# Side-chain replacements in a nanobody against a MerR family regulator

The target is a MerR family transcriptional regulator from Actinomycetes, possibly a single domain of it. The site is a set of helices and loops offering charged side chains, nonpolar surface and exposed backbone. The structures and binding effects described here are computed, and however plausible, none has been measured.

Target sequence: MTAHELTIGEVADRFGLPTHVLRHWEAEGLLRPDRTASTHRRYGTDDLYRIASILNAKEAGLSLPDIRALLTATDPVSRKEVLARQRRLLAERLARTTAALRLVEGAIECTHEDITTCPNYRARVDLRLRESAHVTG

Starting nanobody: EVQLVESGGGLVQPGGSLRLSCAASGYRTRKSTVGWYRQAPGKGREFVAAINFNDKIKYADSVKGRFTISRDNSKNTVYLQMNSLRAEDTAVYYCAAFFFDALLLDYWGQGTQVTVSS

Here is the predicted structure of the unmutated complex.
């Protein structure tokens, strides 16, 4: 009962993925399902865990080559280096997104009819102009 | 629970051979990277050999040609055949399994002593 293996179609349905994505991941070396004597793919519990982990890694912005590197690494230091690089990229994106959110929030909260006269908007424009002068200077 | 148990260590003369075993429970070794690492007294732990879930094998330069890693899926065991042993191969040998996930879980055995002395 508990050792039930799934077909590619059952796995695709379970994860909301097209079957060609699962075949692509196998071709890229991310999956290695067992095969029946008739060469049909069979996915066990370890394969389902792997698929879920790939999806989580993709949501975190890791490329398929990065995911392959994590799967095949031979030491814990090299694995953590891949993740540390991604952590830095995500932190930079978070900072940019946070700044953009503050700009939008200021615009929404402004009581002026013309947003370009709002102090928060003007301050953001002035800051950007000062930053561009340092880059060119 | 994932457990790795090493065996097969011992005392051997230079030029001799030993076969180490890493018996795994709680997961299938064909689904992870499993490797051998060693630590000599007063030194850091160093890579020896690994086999990944695609059966691709990597060796440290210092053991290439002398050591062979293999996996027996029916016994859920990874082996390290060590031939032409040298005094500098003396160390505690550890088996480790590296799992892919957001936590990068890794499991280590308790180690088995290999001593090469003339």

At the outset, the nanobody's CDR1 loop faces target D34, D46 and D47, CDR2 lies against target G29 to R32, and CDR3 reaches target S53, L71 and R79. Each mutant is made from, and compared with, the best design so far, called the working design.

## A to V at position 102

Q: What follows from A to V at position 102, in CDR3?

A: Predicted binding is about the same. Alanine has no steady target contact, and valine only grazes target N56, so the added bulk seems to find little use. The starting nanobody remains the working design.

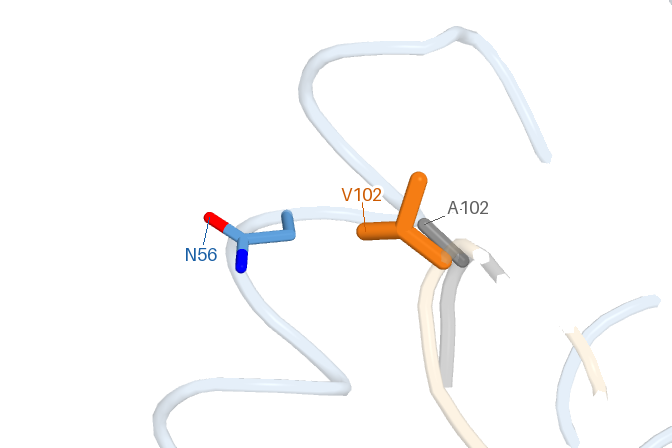
A to V at position 102 beside target N56, with the old side chain gray, the new one orange and the target blue. Throughout, dashed lines are the polar contacts of just the one model drawn; the text counts only contacts that most of the models share.

## K to R at position 58

Q: Does K to R at position 58, in CDR2, make a difference?

A: The modelled interaction hardly changes. Lysine brushes target T74, whereas arginine keeps the positive charge and hydrogen-bonds to it. Other contacts come and go, perhaps offsetting that bond, and the replacement is not kept.

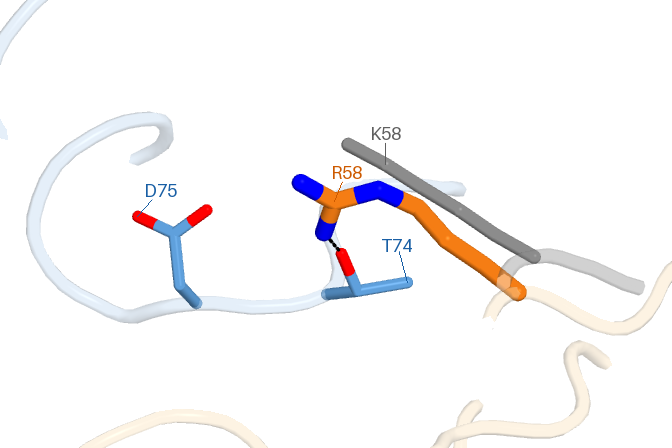
K to R at position 58, with target T74 and D75.

## T to N at position 33, D to F at position 106

Q: How does T to N at position 33 (CDR1) fare together with D to F at position 106 (CDR3)?

A: The modelled interface improves. Threonine hydrogen-bonds to the backbone of target L71, while asparagine's amide also bonds to that of T72 and A73. At position 106, an aspartate that skims target P76 and R79 gives way to a ring resting against R79, a pairing that suits arginine's flat, charged end. Either replacement could account for the gain, and both enter the working design.

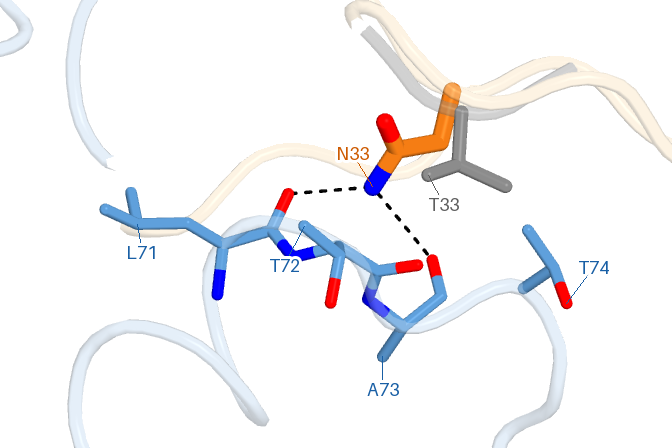
T to N at position 33, with target L71, T72, A73 and T74.

## F to R at position 98

Q: What is the effect of F to R at position 98, in CDR3?

A: This mutant is predicted to bind more weakly. Phenylalanine lies against target T74 and D75. Arginine instead hydrogen-bonds to the backbone of target L70 and L71, but brings its positive charge close to target R79. Repulsion may outweigh the new bonds, and F98 stays.

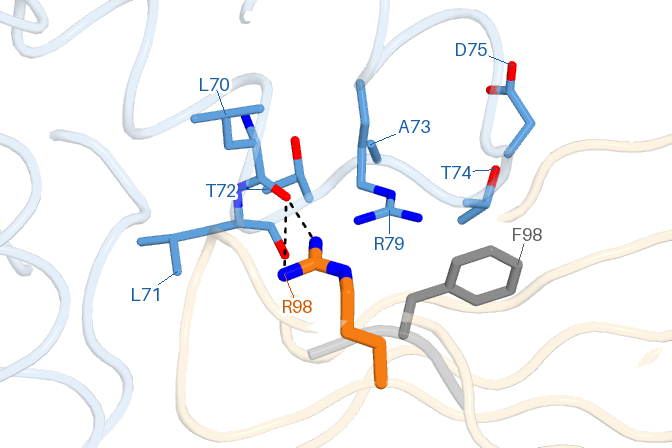
F to R at position 98, with target L70 through D75 and R79.

## N to Y at position 52, D to Y at position 55

Q: What happens when CDR2 takes N to Y at position 52 and D to Y at position 55?

A: The modelled interface deteriorates sharply. In the working design, N52 lightly touches target T72 and T74, and D55 forms a salt bridge with target R32. The mutant cannot be placed reliably on the target, so lost charge pairing and crowding by the rings are only possible explanations. Neither replacement is kept.

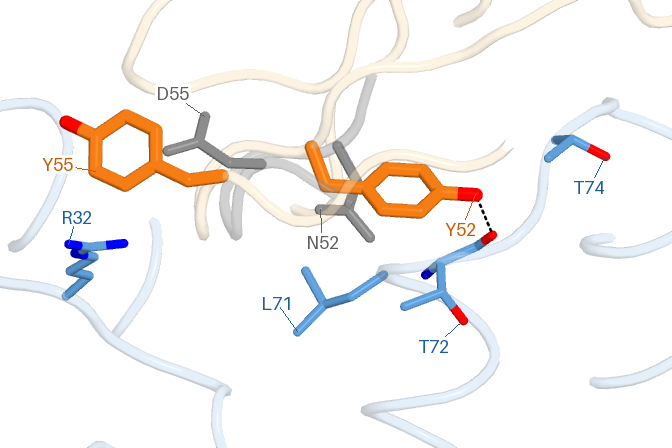
N to Y at position 52 and D to Y at position 55, with target R32, L71, T72 and T74.

## R to L at position 30, K to I at position 31

Q: How do R to L at position 30 and K to I at position 31, both in CDR1, affect the design?

A: Predicted binding is far weaker. Binder R30 pairs with target D34, while K31 pairs with target D47, leans on D46 and hydrogen-bonds with R32 and R50. No trustworthy pose emerges for the mutant. Nonpolar side chains probably suit this acidic patch poorly, especially in place of the well-connected K31, though the effects are not separated. The working design stands.

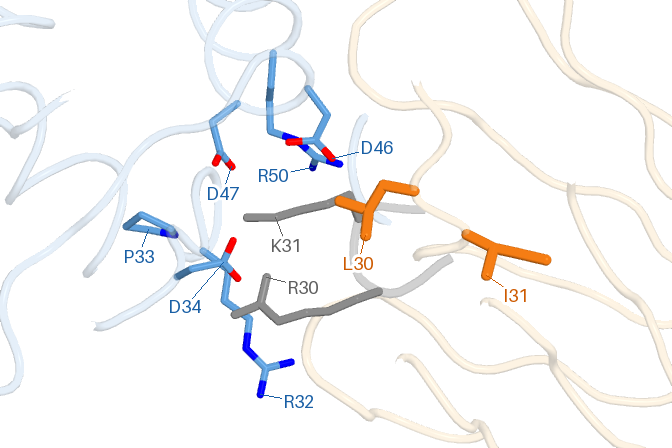
R to L at position 30 and K to I at position 31, laid onto the earlier design's pose, with target R32, D34, D46, D47 and R50.

## D to I at position 55, L to F at position 104

Q: What comes of D to I at position 55 (CDR2) with L to F at position 104 (CDR3)?

A: The modelled interaction gets much weaker. Isoleucine cannot reproduce the salt bridge from D55 to target R32. Binder L104 touches target L83 and bonds through its backbone to target R79, an arrangement a ring might disturb. The mutant's pose is too uncertain to confirm either idea, and both replacements are dropped.

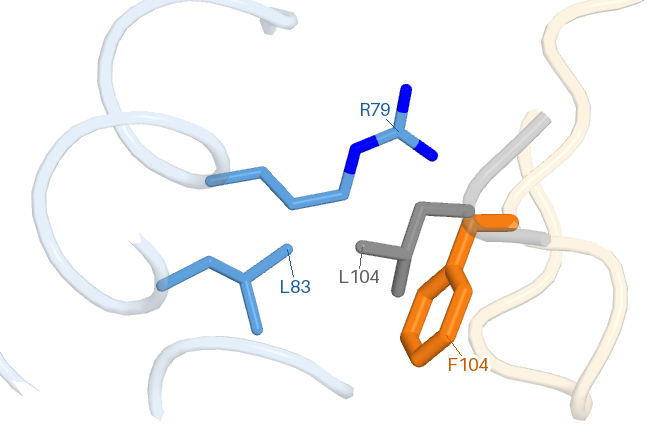
L to F at position 104, with target R79 and L83.

## R to E at position 30

Q: What does reversing a CDR1 charge, R to E at position 30, do?

A: The modelled interaction holds roughly steady. Arginine pairs with target D34 but sits near the like-charged target R32, and glutamate makes no lasting contact. Binder K31 picks up a salt bridge to D34, which may compensate. The working design retains R30.

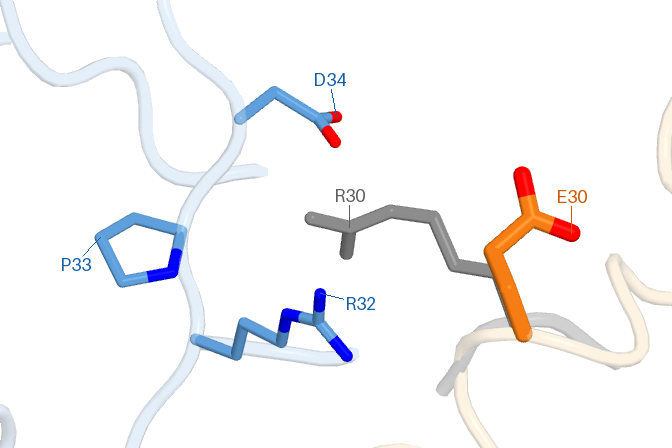
R to E at position 30, with target R32, P33 and D34.

## N to L at position 54

Q: How does the design respond to N to L at position 54, in CDR2?

A: It is predicted to bind more tightly. Asparagine hydrogen-bonds to the backbone of target G29, whereas leucine nestles against G29 and R32. Covering this surface, perhaps including arginine's nonpolar stem, appears to be worth more than the hydrogen bond. L54 is carried forward.

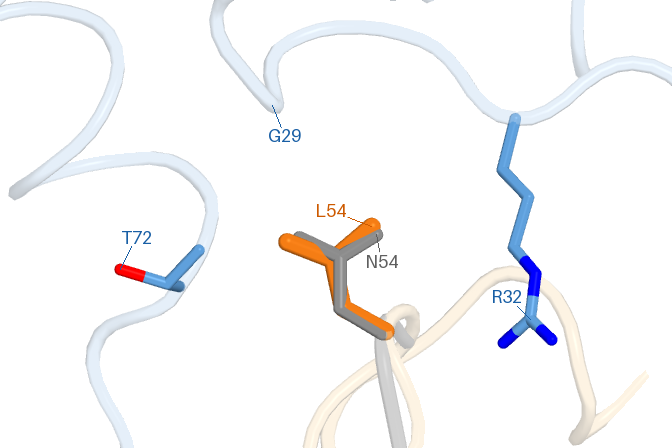
N to L at position 54, with target G29, R32 and T72.

## D to W at position 55, F to W at position 100

Q: What results from D to W at position 55 (CDR2) and F to W at position 100 (CDR3)?

A: The modelled interface deteriorates. Position 100 extends its contact from target R50 to Y49 and S53 as well, but W55 merely lies against target R32, where aspartate forms a salt bridge. Losing that bridge is a plausible cause, consistent with the other mutants lacking D55. The pair is set aside.

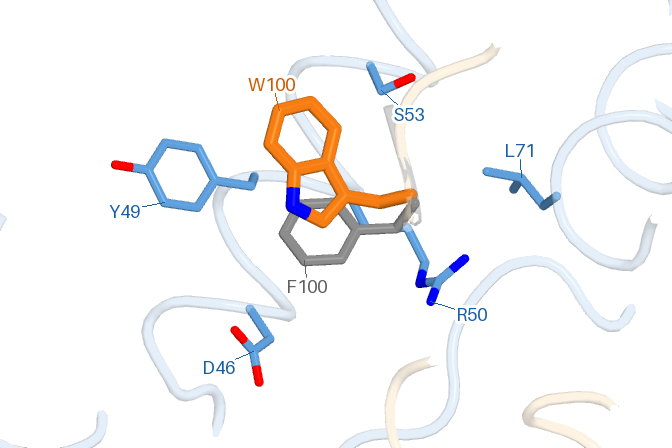
F to W at position 100, with target Y49, R50 and S53.

## K to E at position 56, F to Y at position 100

Q: Where do K to E at position 56 (CDR2) and F to Y at position 100 (CDR3) lead?

A: The modelled interaction gets stronger. Lysine has no regular partner, but glutamate complements the charge of target R68 in a salt bridge. Tyrosine keeps phenylalanine's contact with target R50 and adds Y49. Binder A102 also settles against target L70 and L71. Each replacement's share is unknown, and both join the working design.

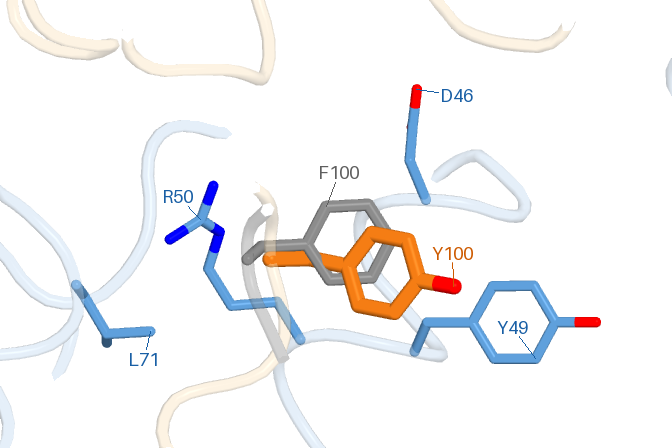
F to Y at position 100, with target D46, Y49, R50 and L71.

## R to K at position 30, F to T at position 98, L to F at position 103

Q: What if R to K at position 30 (CDR1) accompanies F to T at position 98 and L to F at position 103 (both CDR3)?

A: Tighter binding is predicted. Lysine preserves the salt bridge to target D34. Binder F98 by now only skims target A73 and R79, whereas threonine hydrogen-bonds to the A73 backbone. Binder L103 makes glancing contacts, but the larger phenylalanine fits against target N56, A57, L62 and L83, with a backbone bond to R79. Filling this largely nonpolar patch may help, though no replacement is isolated. All three are adopted.

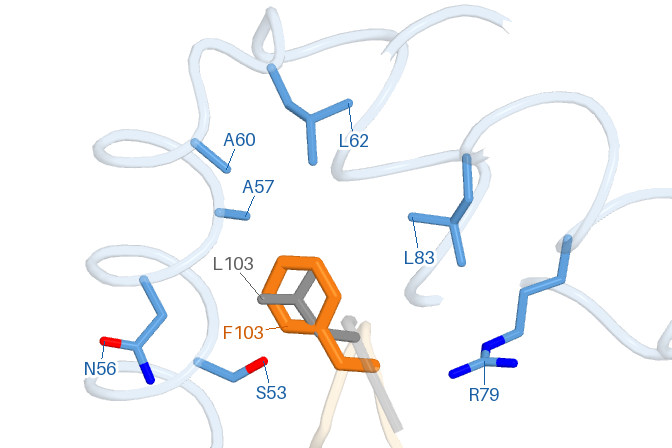
L to F at position 103, with target N56, A57, L62, R79 and L83.

## F to I at position 53, F to A at position 103, L to P at position 104

Q: How does F to I at position 53 (CDR2) combine with F to A at position 103 and L to P at position 104 (both CDR3)?

A: The mutant is predicted to bind far more weakly. Isoleucine retains target L71 and T72 but loses the ring's packing against L30, L31, R32 and R50. Alanine keeps only its backbone bond to target R79, and proline, lacking an amide hydrogen, loses the one L104 makes. Any of these losses could contribute, and the working design is unchanged.

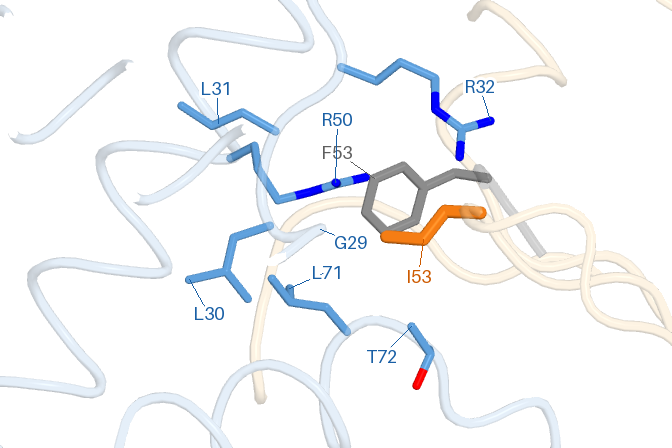
F to I at position 53, with target L30, L31, R32, R50, L71 and T72.

## L to I at position 54, D to Y at position 101, F to Y at position 106

Q: What follows from L to I at position 54 (CDR2), with D to Y at position 101 and F to Y at position 106 (both CDR3)?

A: The modelled interaction gets weaker. Isoleucine trades target G29 for T72 and loses a backbone bond to R32. Binder D101 hydrogen-bonds to target S53, which Y101 scarcely reaches. Y106 gains bonds to the backbone of target T74 and D75 but gives up A73 and R79. The losses apparently outweigh the gains, and none of the replacements is kept.

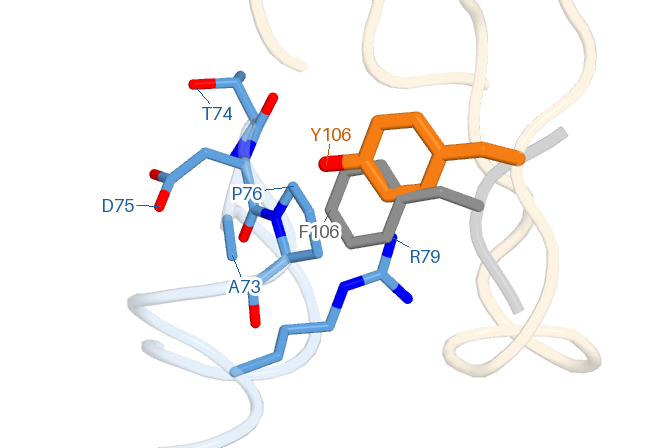
F to Y at position 106, with target A73 through P76 and R79.

## N to G at position 52, L to P at position 105

Q: What do N to G at position 52 (CDR2) and L to P at position 105 (CDR3) produce?

A: Weaker binding is predicted. Glycine loses asparagine's contact with target T72, while position 105 grazes target R79 either way. The bridge from binder E56 to target R68 and the bond from binder N33 to target A73 also disappear, suggesting that altered backbone flexibility shifts the loops. Both replacements are discarded.

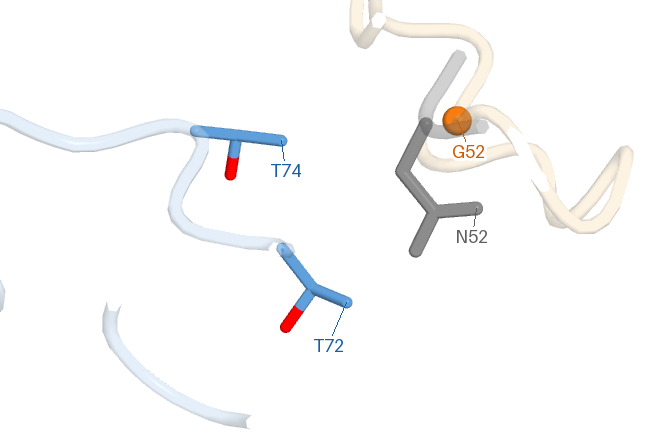
N to G at position 52, with target T72 and T74.

## The resulting design

The best design overall is predicted to bind far more tightly than the start. Its replacements give it K30, N33, L54, E56, T98, Y100, F103 and F106.

Final sequence: EVQLVESGGGLVQPGGSLRLSCAASGYRTKKSNVGWYRQAPGKGREFVAAINFLDEIKYADSVKGRFTISRDNSKNTVYLQMNSLRAEDTAVYYCAATFYDAFLLFYWGQGTQVTVSS

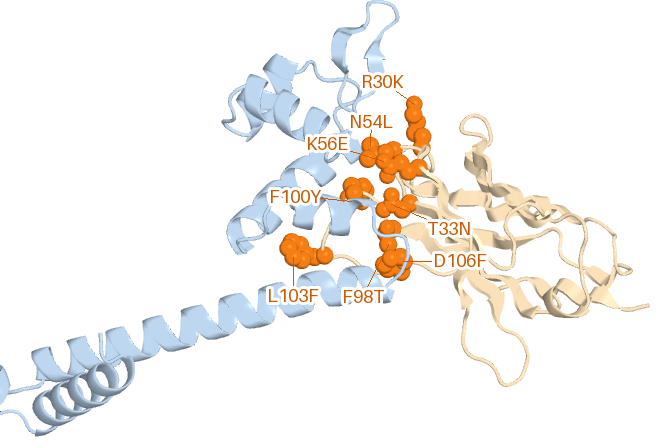
The whole final complex, with the target pale blue, the binder pale orange and side chains that differ from the start as orange spheres.

## What this target wants from a binder

The predictions favor matched charges: binder R28, K30 and K31 at the acidic patch of target D34, D46 and D47, and binder D55 and E56 opposite target R32 and R68. Position 30 is tolerant, even of charge reversal.

They also favor aromatic side chains at binder positions 53, 100, 103 and 106, leucine at 54, and compact polar residues at 33 and 98 that bond to target backbone around A73. Among the adopted replacements, only L54 shows its predicted benefit in isolation.

The predictions disfavor arginine at position 98, near target R79. From combined replacements, and so less certainly, they also argue against removing the charges of binder K31 or D55, shrinking F53 or F103, and introducing glycine at 52 or proline at 104 or 105.